Design review of a minibinder against trimethylguanosine synthase

The site on trimethylguanosine synthase from Methylomagnum ishizawai posed a mixed chemical problem: a strand edge offering backbone hydrogen bonds lay among nonpolar side chains, with arginines and a glutamate close by. All structures and changes in binding described here were predicted, not measured.

Target sequence: MEMDLEGLYSLDLQALALELAERIRSPRVVDAFCGIGGAAIAFARRGKQVDAIELQASRLDMARRNAQRFGVEDRIHFLEGDCTEKLEPAADTAIYLDPPWGGPAYGKLEQFRLKDFSPDGATLLRQALAVSPEVLFKLPKNFDFADLQRISAPTAILRNEFRGNLEYYTAVFLRNGG

Starting binder, 72 residues: MKIKAYIFDADPDYYLIQINSFTFFVPKDGDFDRALEIITDDPEIRAELRELRRRARESGGNAESAEVFRRR

Modelled complex:
């Protein structure tokens, strides 16, 4: 019998995203690389208003259908395009960064650094920090935490585990000053 | 409900904080109180984590733990 592994992974990752949503302080969230909507849906299920940005129209269409299945499409504003052209200052809005982990060479890296994201993670982080007091950055399991210090020290880093297995980290940046 | 919290001060740059099954890395040179806001919204747990941090700093990196009982 064929098993729906994609659906099973989505439910497991939804649990981690829901956990993260509980820790987001802002009432609004930009999901800058929303993909098929997993994180955006979790944020919306926890009452956030979400701008979900995705470059590929076909993935955004899937994100909309997935949001309908979870009954939260009305809380999500779907935006096709490049997030680097869409980030604007907003004090009530958190920015969630989950950019692609680069090309085929990702699996060969002993340590992942900001420059290994596509687009460049340091540029993304600087841009997000310039416009939002709350930035969350999803990081791979082999990420070099020291590399964040070149841009800004995170306020905390969440170790996201599911059933005892490390899945990823989330670095959280709360801008001081208020 | 019983909540068990740990703090480890063995890393030169980070505290490792565990609350039940959730794990956080908190920069030692950062704003610890702001980190606690990310970790929990419960002021009793925040107070206990501040005390655990103090004890961990005094013990030179040994694990410190406490049990906190939440009422509903």

The binder's third strand paired with that edge, its Thr23 and Phe25 bonding to the backbone of target Arg159 and Ile157, respectively. Its first helix lay across target Thr155, Val172 and Leu174. Each mutant was made from the best design so far, the incumbent.

1. The binder was altered by p.Tyr14Asn/p.Ile38Glu, and its predicted grip loosened greatly. Binder Tyr14 had rested on target Phe145 and Ile157, and binder Ile38 on a patch including target Val172 and Leu174. The mutant could not be placed reliably. Lost nonpolar contact was a likely cause, though neither mutation was isolated.

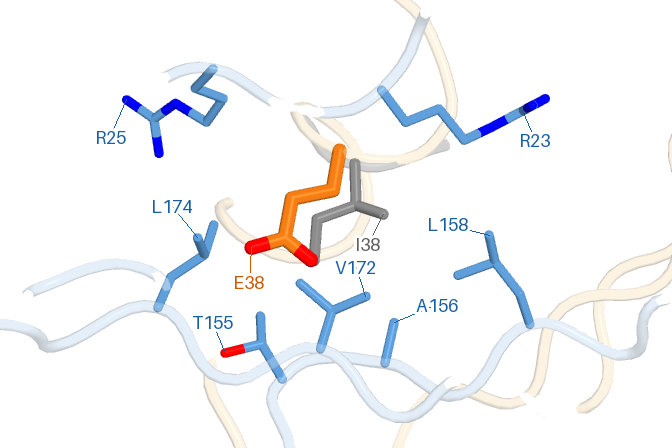
p.Ile38Glu laid onto the earlier pose near target Val172 and Leu174, with the old side chain gray, the new one orange and target residues blue. Throughout, dashed lines are the polar contacts of just the one model drawn; the text counts only contacts that most of the models share.

2. With p.Asp31Ser/p.Ala35Pro introduced, binding was predicted to weaken sharply. Binder Asp31, in a loop, had only grazed the target, while binder Ala35 sat against target Thr155. No dependable pose emerged. Proline may have distorted the helix, but its effect could not be separated from the serine's.

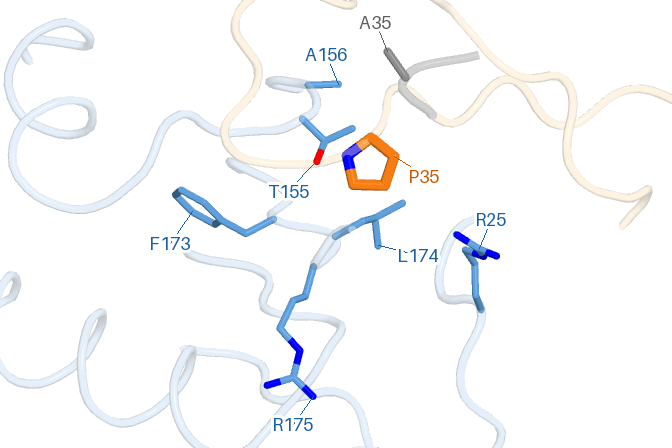
p.Ala35Pro laid onto the earlier pose near target Thr155 and Leu174.

3. The p.Ile38Phe mutant was compared with the incumbent, and its modelled binding was judged better. Isoleucine at this helix position had touched target Thr155, Ala156, Val172 and Leu174. Phenylalanine lay against target Arg23 and Val172, perhaps because a broad ring suited the space beside the arginine's long side chain. Binder Arg34 also gained contact with target Thr155. The mutation was kept.

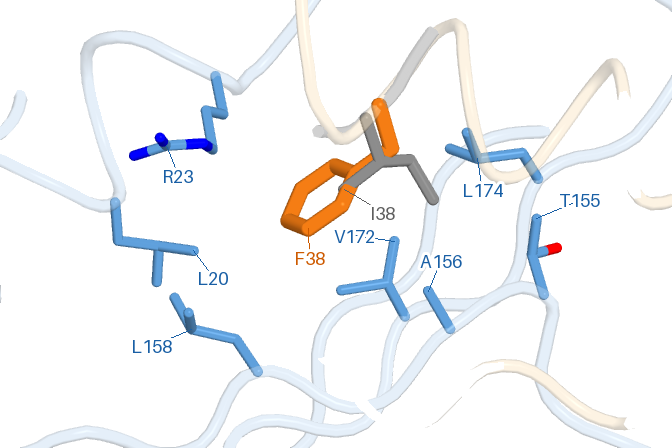
p.Ile38Phe among target Leu20, Arg23 and Val172.

4. For p.Pro27Arg, predicted affinity worsened. This third-strand position exchanged contact with target Pro154 for contact with target Gln149. A flexible, charged chain probably made a poor substitute for the compact fit between two prolines.

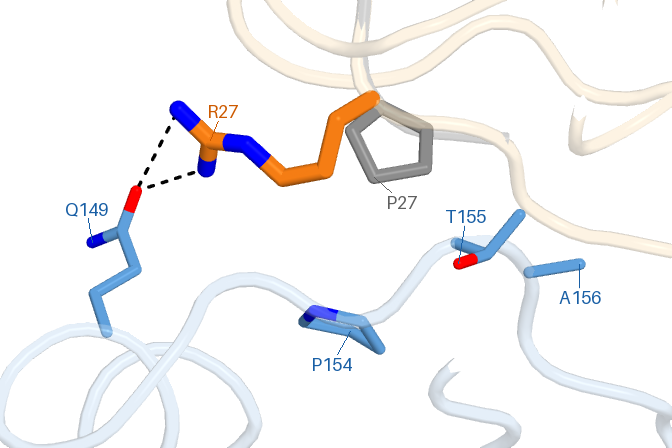
p.Pro27Arg beside target Gln149 and Pro154.

5. The binder received p.Phe22Met/p.Arg34Leu, which tightened its computed grip. On the third strand, Met22 kept phenylalanine's contacts with target Glu19 and Arg23 and added target Leu158. On the helix, Leu34 met target Thr155 and Leu174 as arginine had, but without a positive charge near target Arg25. Binder Ile39 gained a backbone hydrogen bond to target Arg23. Either mutation could have been responsible, and both were carried forward.

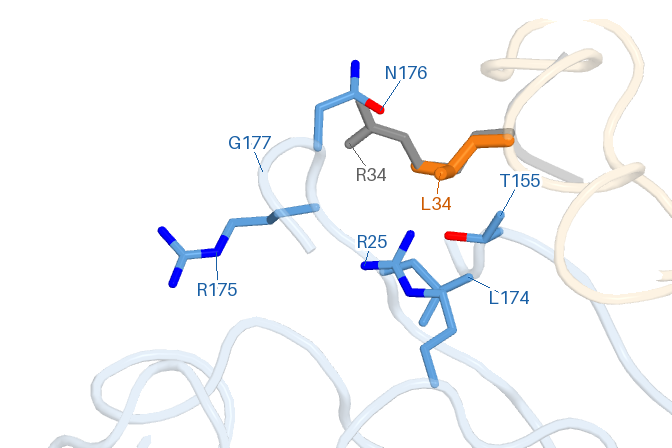
p.Arg34Leu near target Arg25, Thr155 and Leu174.

6. Once p.Leu34Tyr/p.Ala35Arg was introduced, binding was expected to be far weaker. Both helix positions had lain against target Thr155, and the mutant had no trustworthy placement. The larger side chains may have crowded this closely fitting face.

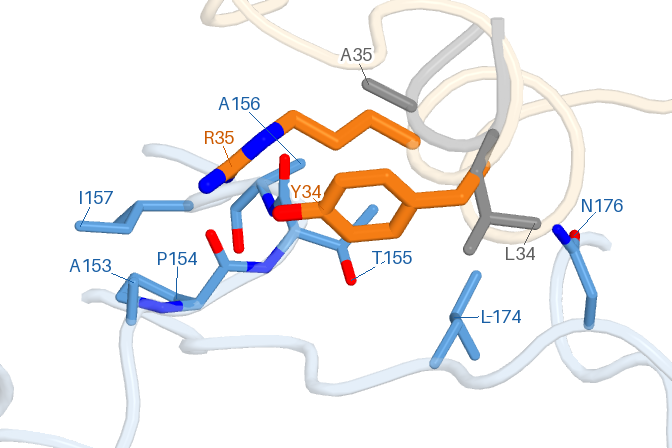
p.Leu34Tyr/p.Ala35Arg laid onto the earlier pose near target Thr155 and Leu174.

7. Set against the incumbent, p.Met22Val was judged equivalent in predicted binding. The shorter valine still touched target Glu19 but no longer reached target Arg23 or Leu158, suggesting that those methionine contacts were dispensable. The binder kept Met22.

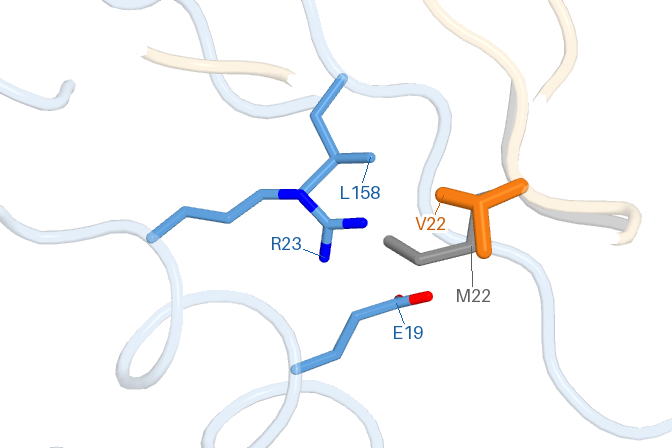
p.Met22Val beside target Glu19, Arg23 and Leu158.

8. With p.Leu34Asp, computed affinity fell. Leucine had covered target Thr155 and Leu174, whereas aspartate only brushed them and target Arg25. Any attraction to that arginine apparently failed to repay the lost nonpolar contact.

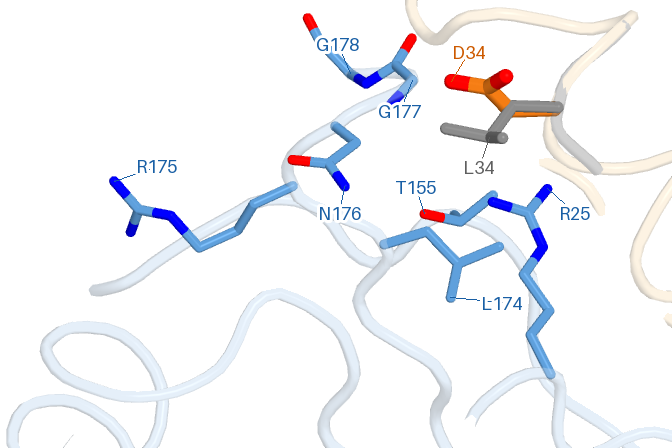
p.Leu34Asp near target Arg25, Thr155 and Leu174.

9. The binder was changed by p.Leu34Val, and its modelled grip loosened. Both side chains met target Thr155 and Leu174, so the contacts did not explain the loss. Valine's shorter reach or lower preference for helices may have mattered.

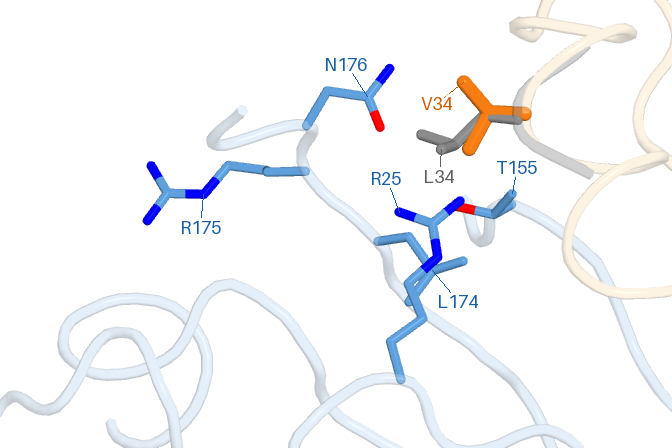
p.Leu34Val against target Thr155 and Leu174.

10. Introducing p.Leu34Arg/p.Phe38Glu was predicted to weaken binding severely. Binder Phe38 had nestled among target Leu20, Arg23 and Val172, and the mutant yielded no reliable pose. Since earlier incumbents had accommodated Arg34, suspicion fell mainly on placing a carboxylate against a largely nonpolar patch.

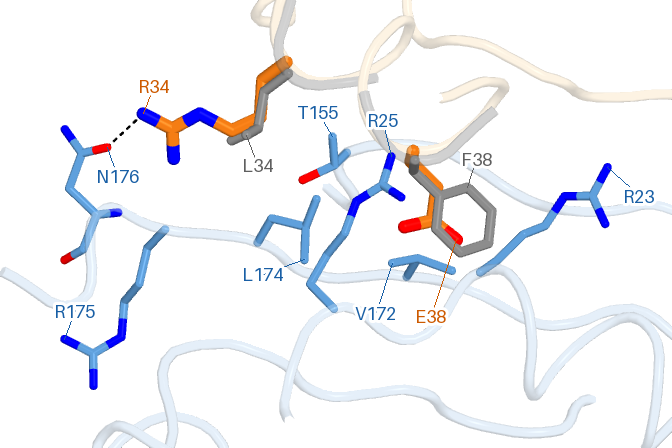
p.Leu34Arg/p.Phe38Glu with target Arg23, Arg25, Val172 and Leu174.

11. The p.Asp9Asn mutant was weighed against the incumbent, and its computed binding was judged better. The mutation removed a negative charge from a binder loop, but neither residue made a persistent contact with the target, leaving the gain unexplained. This mutant became the incumbent.

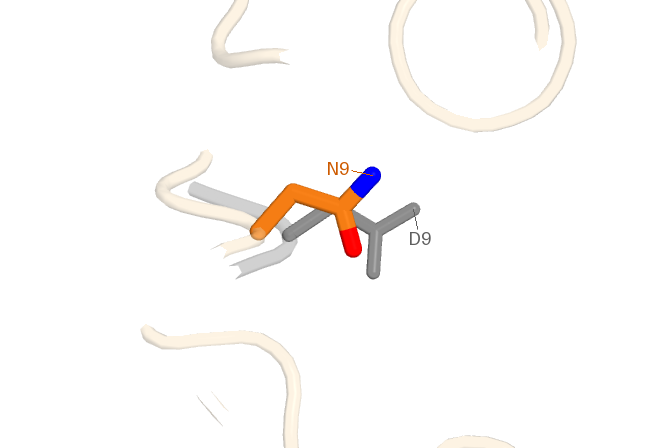
p.Asp9Asn, with no target residue close enough to draw.

12. For p.Met22Arg, predicted affinity was maintained. Arginine formed a salt bridge with target Glu19, but lost contact with target Leu158 and approached the like charge of target Arg23. Binder Phe38 gained contact with that leucine and a backbone hydrogen bond to target Arg23. Gains and costs may have cancelled, and the incumbent stayed.

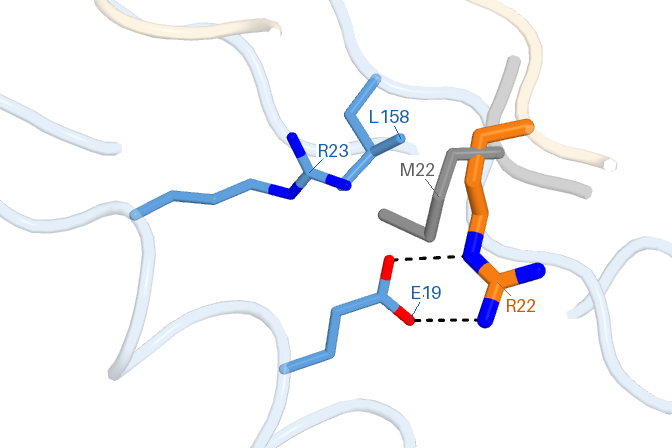
p.Met22Arg beside target Glu19 and Arg23.

13. The binder was altered by p.Phe24Gln, which greatly loosened its predicted grip. This third-strand ring had lain on target Arg23 and Leu158. Glutamine hydrogen-bonded to the former and still touched the latter, but neighbouring contacts shifted, with binder Met22 leaving target Leu158 and binder Phe38 leaving target Leu20. New contacts, including a hydrogen bond from binder Thr23 to target Arg159, apparently could not replace the aromatic surface.

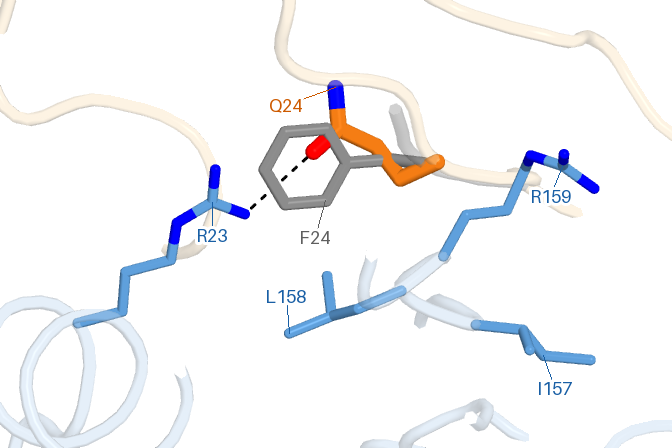
p.Phe24Gln against target Arg23 and Leu158.

14. With p.Tyr14Met introduced, binding was expected to stay about the same. On the second strand, tyrosine had contacted target Phe145 and Ile157, while methionine merely skimmed the isoleucine. The ring therefore seemed to contribute little, although it was retained.

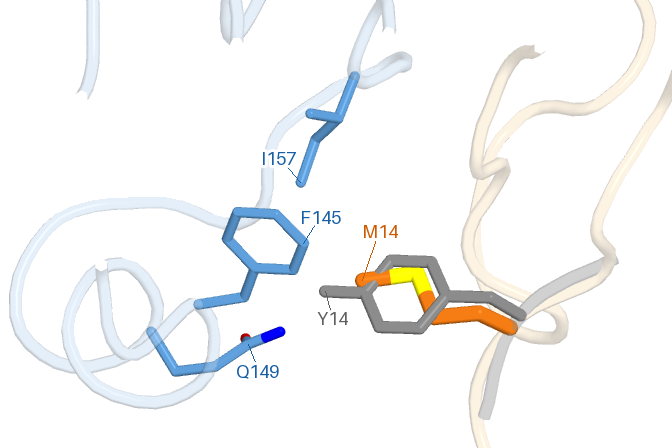
p.Tyr14Met near target Phe145 and Ile157.

15. Compared with the incumbent, p.Tyr14Phe was judged equivalent in modelled binding. Phenylalanine preserved the contacts with target Phe145 and Ile157, implying little role for the tyrosine hydroxyl. The mutation was not adopted.

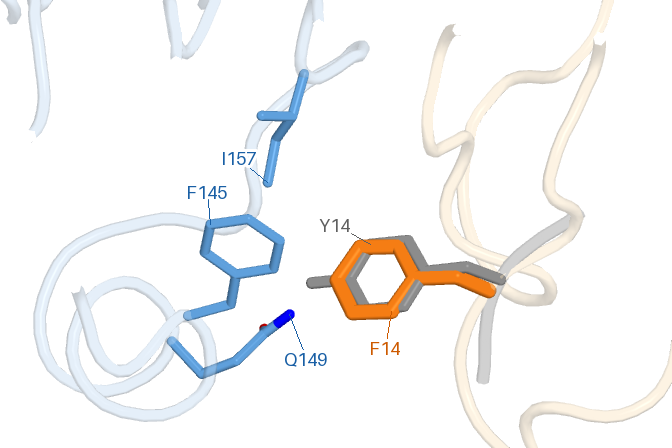
p.Tyr14Phe against target Phe145 and Ile157.

16. For p.Tyr14Phe/p.Ile39Arg, computed affinity worsened. Binder position 14 kept its contacts, while helix position 39 traded its backbone hydrogen bond to target Arg23 for contact with target Leu158. Binder Glu37 and Phe38 gained backbone bonds to that target arginine, but binder Met22 lost target Leu158 and binder Phe38 lost target Leu20. Because p.Tyr14Phe alone had been neutral, the new arginine was the likely cause, perhaps by unsettling its neighbours.

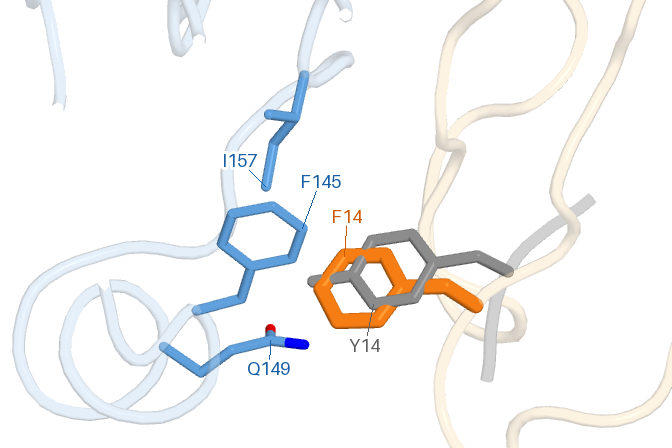
p.Tyr14Phe in the double mutant, near target Phe145 and Ile157.

17. The binder received p.Phe38Gln, and its modelled grip became far looser. Glutamine still touched target Val172 and hydrogen-bonded to the backbone of target Arg23, but gave up the ring's packing against target Leu20 and Arg23. Binder Ile39 also lost its backbone bond, and binder Met22 its contact with target Leu158. As at binder position 24, an amide seemed unable to stand in for a nonpolar ring.

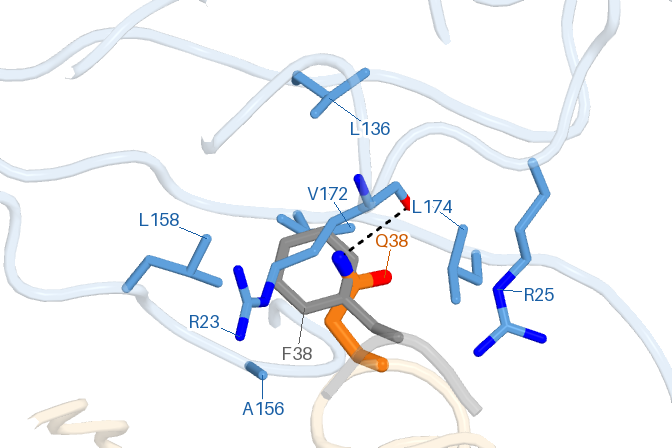
p.Phe38Gln among target Arg23, Leu158 and Val172.

18. When p.Phe25Tyr was introduced, binding was predicted to change little. Either ring lay against target Phe145, Ile157, Arg159 and Tyr169, and the backbone pairing with target Ile157 persisted. The hydroxyl appeared to be tolerated without benefit, so the incumbent stood.

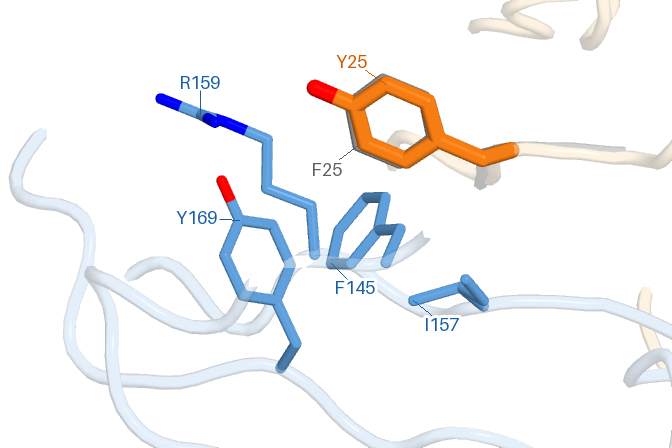
p.Phe25Tyr among target Phe145, Ile157, Arg159 and Tyr169.

The best design was mutant 11, which carried p.Asp9Asn/p.Phe22Met/p.Arg34Leu/p.Ile38Phe. Its predicted binding was far better than that of the starting binder, and its interface was modelled with confidence.

Final binder: MKIKAYIFNADPDYYLIQINSMTFFVPKDGDFDLALEFITDDPEIRAELRELRRRARESGGNAESAEVFRRR

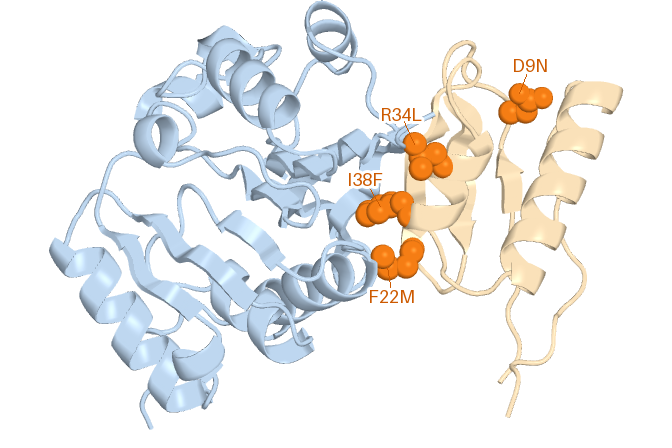
The final complex, with the target pale blue, the binder pale orange and side chains that differ from the start as orange spheres.

The predictions favored a binder that paired a strand with target Ile157 and Arg159 and covered the adjoining surface with nonpolar side chains. The clearest preferences were for phenylalanine at binder position 24, against target Arg23 and Leu158, and at binder position 38, against target Leu20, Arg23 and Val172. Over target Thr155 and Leu174, binder position 34 did better with leucine than with valine or aspartate. Elsewhere in the binder, position 25 accepted phenylalanine or tyrosine, positions 14 and 22 tolerated the single mutations tried, and Asn9 was favored for no evident reason.

The predictions disfavored polar replacements for binder Phe24 or Phe38, even those that made hydrogen bonds, and arginine in place of binder Pro27 or, probably, Ile39. Keeping binder Ala35 also looked prudent, although it was changed only in double mutants.